The target is a Sen15 domain-containing protein from Dacini fruit flies; Sen15 is a subunit of the tRNA-splicing endonuclease. The site spans an exposed strand, a nearby helix and the adjoining loops.

Target sequence: MNFVGTLRDFQVLGSKDQVKCALGARVFLDLQCDRRITNLEKCYNSDLNLVYLQGQRDDAFVAFIPVLSSQPLNLLDIENIQKCLTKCTCFTLAVCDTSSNILYYQMSSGVIKKPSCCAK

Starting minibinder: GPSMEDRDHVIYLAADEDHELPTVEVDGEPAARFRVPKNPPHTITIEQLELMVRLAFNAPNFREYELN

Computed backbone of the complex, before any changes:
């Protein structure tokens, strides 16, 4: 369980983007401490050029997508990731800043409906 | 610790080209909805995402906001 070994695993999987491999390693090491996640795996998708992690929570496959806090999010790119990673039913954005903080935002897809009782 | 970091955040993304009304839920309830700027389209910064979550946690009732 060390950063250098984890970073090398993502490189071996096929990513040549060293920043993304480093983010993946930070997220992997953080998630190893989460007792609710089992079978955490390091992943790379070559079509998306995407470093990500996959684990199981309550028998559902969850994808964790590392991103830099300094980089904008494109909502269409996020949708494409969700469509391409068909094994996963849950997607979580792992936002990494320049300090050791990682914030997790669970995401879903679909048409947004206004709550009728709260919208007034 | 800050209470925002202890709660699940769910962002509903529109499935069509308009991706303009992401919603933040708090404790399984819609708390705030946000109009995303159209230029560049479909793009939010992490600072805007953090603001969306902060506004949702502190909103007294469901509200819509503009991120311009």
């Amino acid at each position: 369980m060390n950063f250098v070994g984890t970073l090398r695993d993502f490189q071996v999987l096929g990513s040549k983007d060293q920043v993304k491999c480093a983010l993946g390693a930070r997220v992997f090491l953080d998630l190893q401490c989460d007792r609710r996640i089992t079978n955490l795996e390091k992943c790379y998708n070559s079509d998306l050029n995407l470093v990500y992690l996959q684990g199981q929570r309550d028998d559902a496959f969850v994808a964790f997508i590392p991103v830099l806090s300094s980089q904008p999010l494109n909502l269409l790119d996020i949708e494409n990731i969700q469509k391409c990673l068909t094994k996963c039913t849950c997607f979580t954005l792992a936002v990494c800043d320049t300090s050791s903080n990682i914030l997790y935002y669970q995401m879903s897809s679909g048409v947004i409906k206004k709550p009728s009782c709260c919208a007034k | 610790g800050p209470s925002m970091e202890d709660r699940d955040h769910v962002i509903y993304l529109a499935a069509d080209e308009d991706h303009e009304l992401p919603t933040v839920e708090v404790d399984g309830e819609p708390a705030a909805r946000f109009r995303v700027p159209k230029n560049p389209p479909h793009t939010i910064t992490i600072e805007q995402l953090e603001l969306m979550v902060r506004l949702a946690f502190n909103a007294p009732n469901f509200r819509e906001y503009e991120l311009n």

Every structure and effect here comes from prediction, with nothing measured in a lab. Residues numbered above 68 are the target's, and the rest are the binder's unless stated otherwise. Each mutant is made from, and compared with, the best design so far.

Problem: L13, in the binder's first strand, rests on target L75 and I78. L21 and P30 graze the target, and E64 has no steady contact. What do L13I, L21M, P30I and E64D do?

Solution: The mutant ranks worse. I13 meets I78, Q82 and M107, but the pose shifts. Lost packing of I44 on L73 and L49 on Y105 may be the cost.

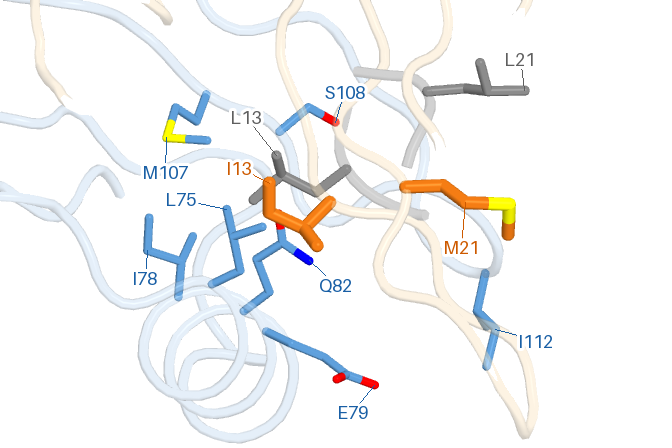
L13I and L21M with target L75, I78, Q82 and I112; old side chains are gray, new ones orange and target residues blue. These views use one predicted model apiece and draw its polar contacts as dashes; the text counts only contacts that most of the models share.

Problem: I11 touches Y105 and makes backbone hydrogen bonds with Q106 and S108. Loop residue H42 bonds to L75's backbone and touches L76. How do I11L and H42N fare alongside the peripheral L21I and R33D?

Solution: They come out far behind in the prediction. No reliable pose emerges, so contacts cannot show which mutation matters.

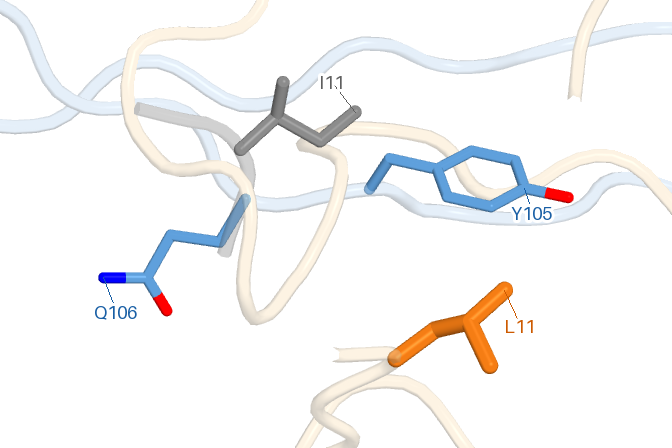
I11L laid onto the earlier pose, beside target Y105 and Q106.

Problem: E20, in the second strand, has no lasting target contact. What follows from E20W?

Solution: The ranking is about the same, and the mutation is set aside. W20 lies against L75, L76 and E79, so added contact need not bring a gain.

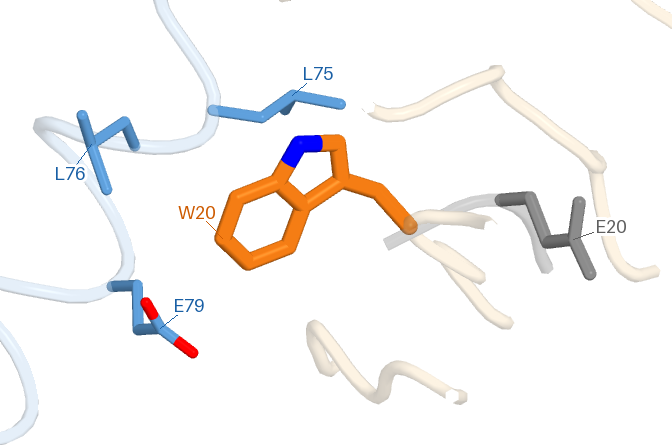
E20W with target L75, L76 and E79.

Problem: First-strand A15 grazes E79 and G110. What does A15E do together with E5V, R33S and F62I, all off the interface?

Solution: This mutant ranks far worse and has no dependable pose. E15 might repel the like-charged E79, though it is not tested alone.

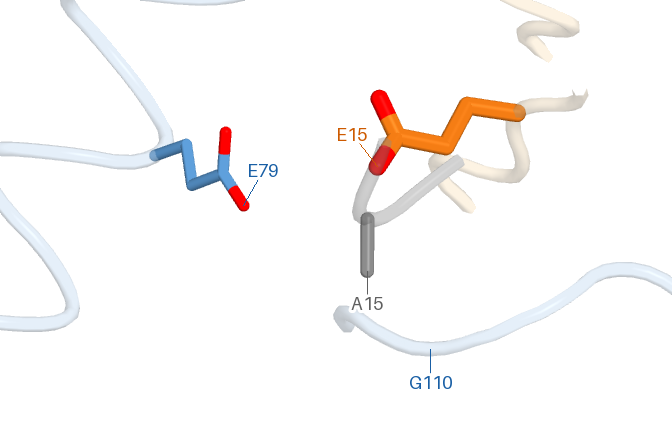
A15E laid onto the earlier pose, near target E79 and G110.

Problem: Second-strand H19 makes no steady contact with the target. Does H19N matter?

Solution: It is predicted to boost binding and is carried forward. N19 also lacks steady contact, but V10 gains M107, A15 gains L76 and E25 gains I112, suggesting an indirect effect.

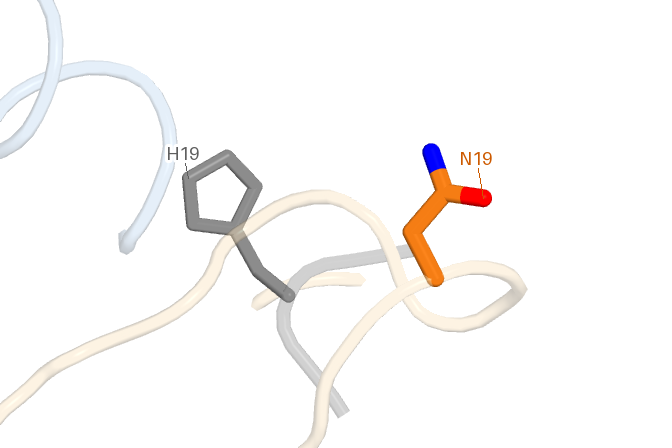
H19N, with the old binder laid onto the new pose and no target residue close enough to draw.

Problem: H42 pairs with L75's backbone and leans on L76. How does H42T compare?

Solution: It ranks worse. T42 keeps the backbone bond but leans on L75 instead, and A15 also loses L76. Threonine may seat this loop less well against the target helix.

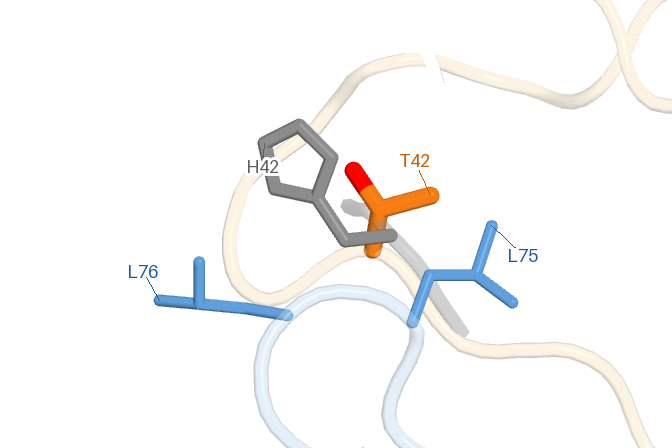
H42T with target L75 and L76.

Problem: Given those same histidine contacts, what does H42F do?

Solution: It comes out behind too. F42 keeps both contacts, yet the pose shifts and A15 again loses L76. Histidine's particular shape and polarity may help position the binder.

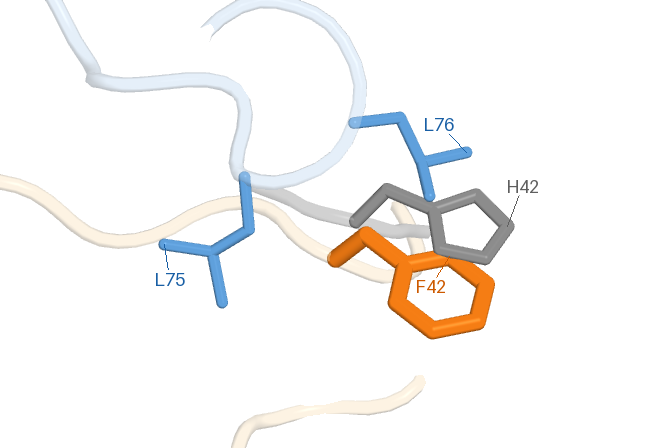
H42F with target L75 and L76.

Problem: Y12 touches S108, V111 and I112; L13 touches L75, I78 and M107; A15 touches L75 and L76; and second-strand P22 grazes L75. What comes of Y12I, L13Y, A15R and P22F?

Solution: The mutant ranks better, and all four are kept. In a shifted pose, Y13 forms backbone bonds with S108 and G110, R15 makes a salt bridge with E79, and F22 rests on L75, while I12 only grazes S108. Longer strand pairing, complementary charge and hydrophobic packing may all contribute.

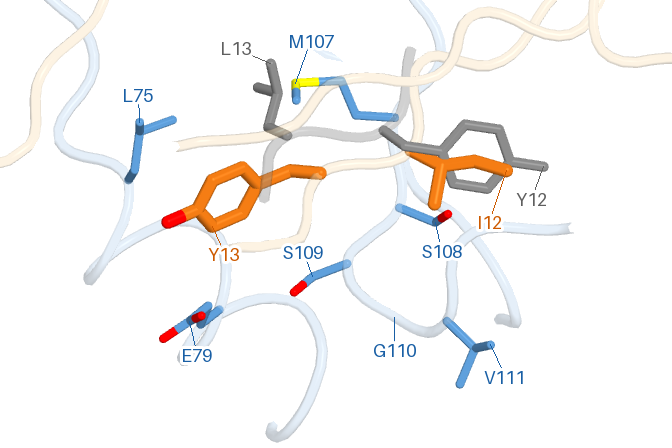
L13Y and Y12I with target L75, E79 and M107 through V111.

Problem: I11 pairs with the target strand and touches M107. Loop residue I44 bonds to L73's backbone and touches L73 and L75, helix residue E50 hydrogen-bonds to Y105, and R33 is off the interface. What about I11Y, R33L, I44F and E50S?

Solution: They are predicted to diminish binding greatly, and the pose is uncertain. The two new rings may crowd places that isoleucine fits.

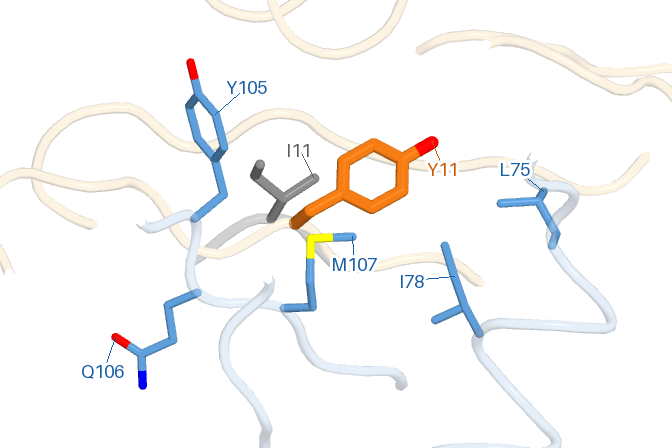
I11Y with target L75, I78, Y105, Q106 and M107.

Problem: V10 touches Q106 and M107, I11 and H42 hold their backbone bonds, and loop residue P60 has no steady contact. How do V10R, I11F, H42N and P60R rank?

Solution: Far worse. F11 and N42 keep the backbone bonds, but N42 loses L76, R10 loses M107, and H9 loses its hydrogen bond to Q106. Replacing H42 plausibly contributes, given the single mutants there.

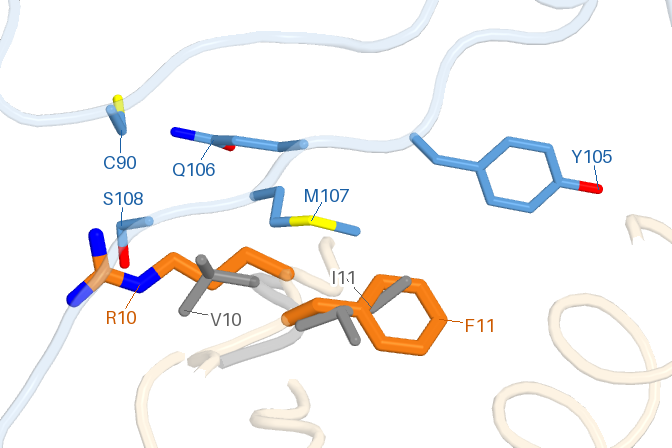
I11F and V10R with target Y105, Q106, M107 and S108.

Problem: In the best design so far, E20 touches L75. What does E20W do here?

Solution: It comes out ahead and is kept. W20 covers L75, L76 and E79, while Y13 trades L75 and E79 for I78 and M107. The broad ring suits the leucines, but it touched the same residues earlier without benefit, so the gain probably depends on the intervening mutations.

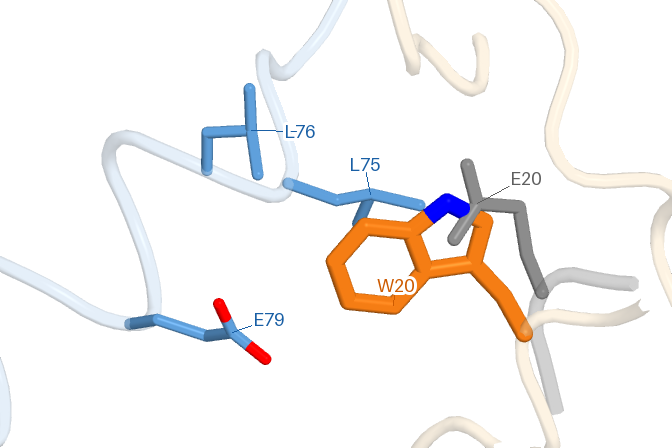
E20W with target L75, L76 and E79.

Problem: I12 grazes S108 through G110, A14 touches G110 and I112, I44 sits against L73 and L75, and E50 brushes Y105. What results from I12T, A14R, I44A and E50M?

Solution: Predicted binding diminishes sharply. M50 gains packing on Y105, but R14 loses I112, and A44 stops packing against L73 despite keeping its backbone bond. Alanine may leave a hydrophobic gap, though the mutations cannot be separated.

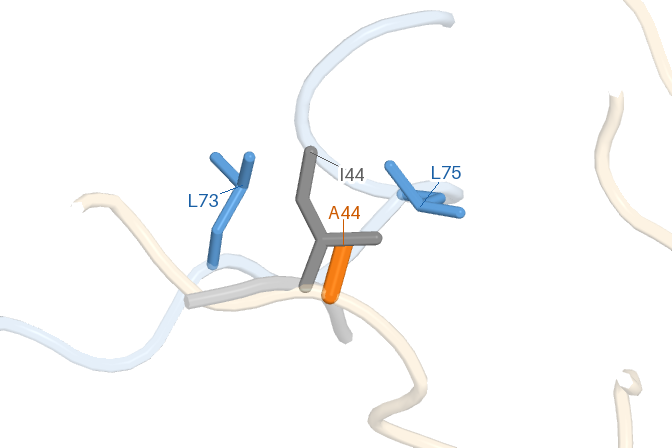
I44A with target L73 and L75.

Problem: E5, in a loop near the binder's N-terminus, has no stable contact. What is the effect of E5I?

Solution: The prediction is essentially level, so E5 stays. I5 reaches Y104, a contact perhaps too peripheral to matter.

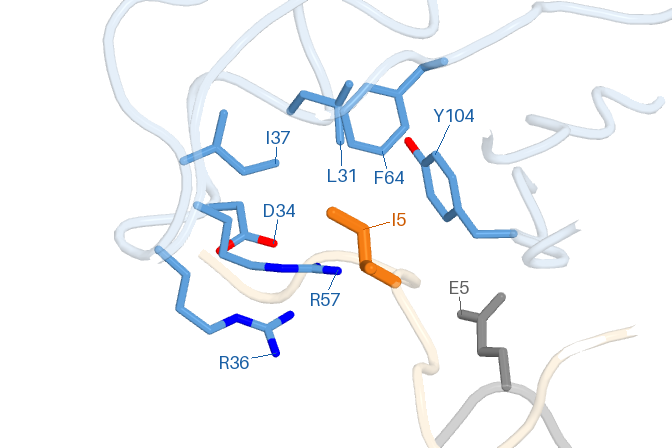
E5I, with the old binder laid onto the new pose, near target residues including L31, R36, F64 and Y104.

Problem: A14 touches G110 and I112, F22 touches L75, loop residue T43 lies along P72 through N74, and E50 brushes Y105. How do A14T, F22Y, T43F and E50V fare?

Solution: The mutant falls far behind. V50 meets Y105, but T14 loses I112, F43 loses L73, and Y22 only skims the target. These larger side chains may fit the close-packed surface poorly.

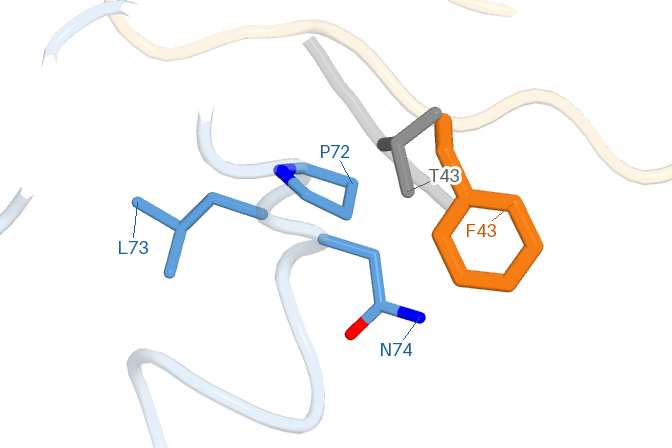
T43F with target P72, L73 and N74.

Problem: V10, I11 and Y13 run along target Y105 through G110, and L21 touches I112. What happens with V10F, I11M, Y13R and L21V?

Solution: The result ranks far worse. The pose shifts, R13 hydrogen-bonds to Q82, and V21 leaves I112. Backbone bonds to S108 and G110 vanish, and binder R7 nears target R36. Shorter strand pairing and charge repulsion are likely contributors.

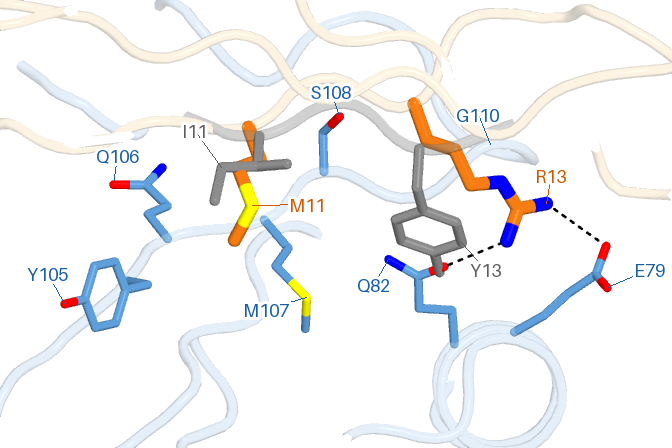
Y13R and I11M with target E79, Q82, Q106, S108 and G110.

Problem: V10 touches Q106, and I11 touches Y105 and M107. On the binder's helix, I46 meets S69, L73 and V95, and V53 meets Y105. Where do V10I, I11Y, I46M and V53W land?

Solution: Far behind in the prediction. I10, Y11 and M46 retain the old contacts, but W53 leaves Y105, and P41 and T43 lose N74. The added bulk may disturb the fit, with no single cause isolated.

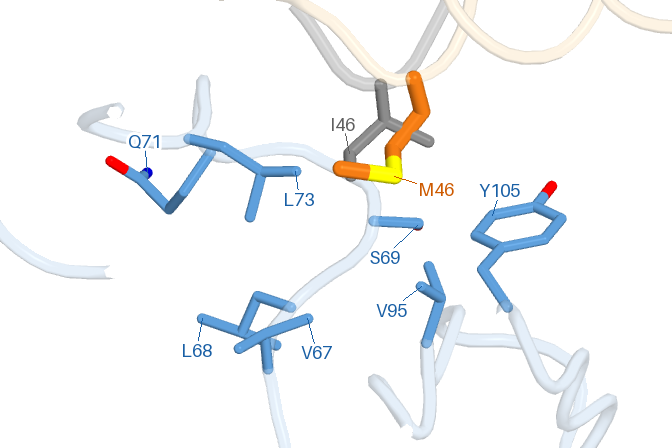
I46M with target S69, L73, V95 and Y105.

The best design overall carries Y12I, L13Y, A15R, H19N, E20W and P22F. It ranks far better than the start, with a confidently predicted interface.

Final sequence: GPSMEDRDHVIIYARDEDNWLFTVEVDGEPAARFRVPKNPPHTITIEQLELMVRLAFNAPNFREYELN

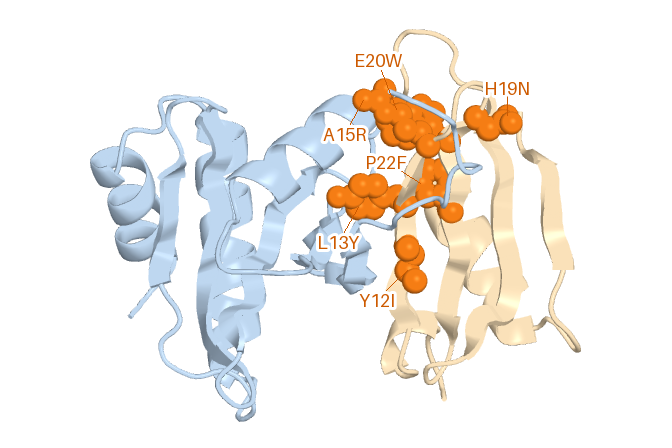
The whole final complex, with the target pale blue, the binder pale orange and side chains that differ from the start as orange spheres.

The predictions favor backbone pairing in two places: binder I11 and Y13 with target Q106, S108 and G110, and binder H42 and I44 with target L75 and L73. Aliphatic side chains at 11, 44, 46, 49 and 53 cover the hydrophobic surface around L73, V95, Y105 and M107. Facing the target helix, the favored combination is aromatics at 13, 20 and 22 with arginine at 15 opposite E79. Asparagine at 19 appears to help indirectly.

They also favor histidine over threonine or phenylalanine at 42. Less certainly, since these mutations came in groups, they argue against replacing I11 or I44, enlarging A14, T43 or V53, and placing an acid at 15.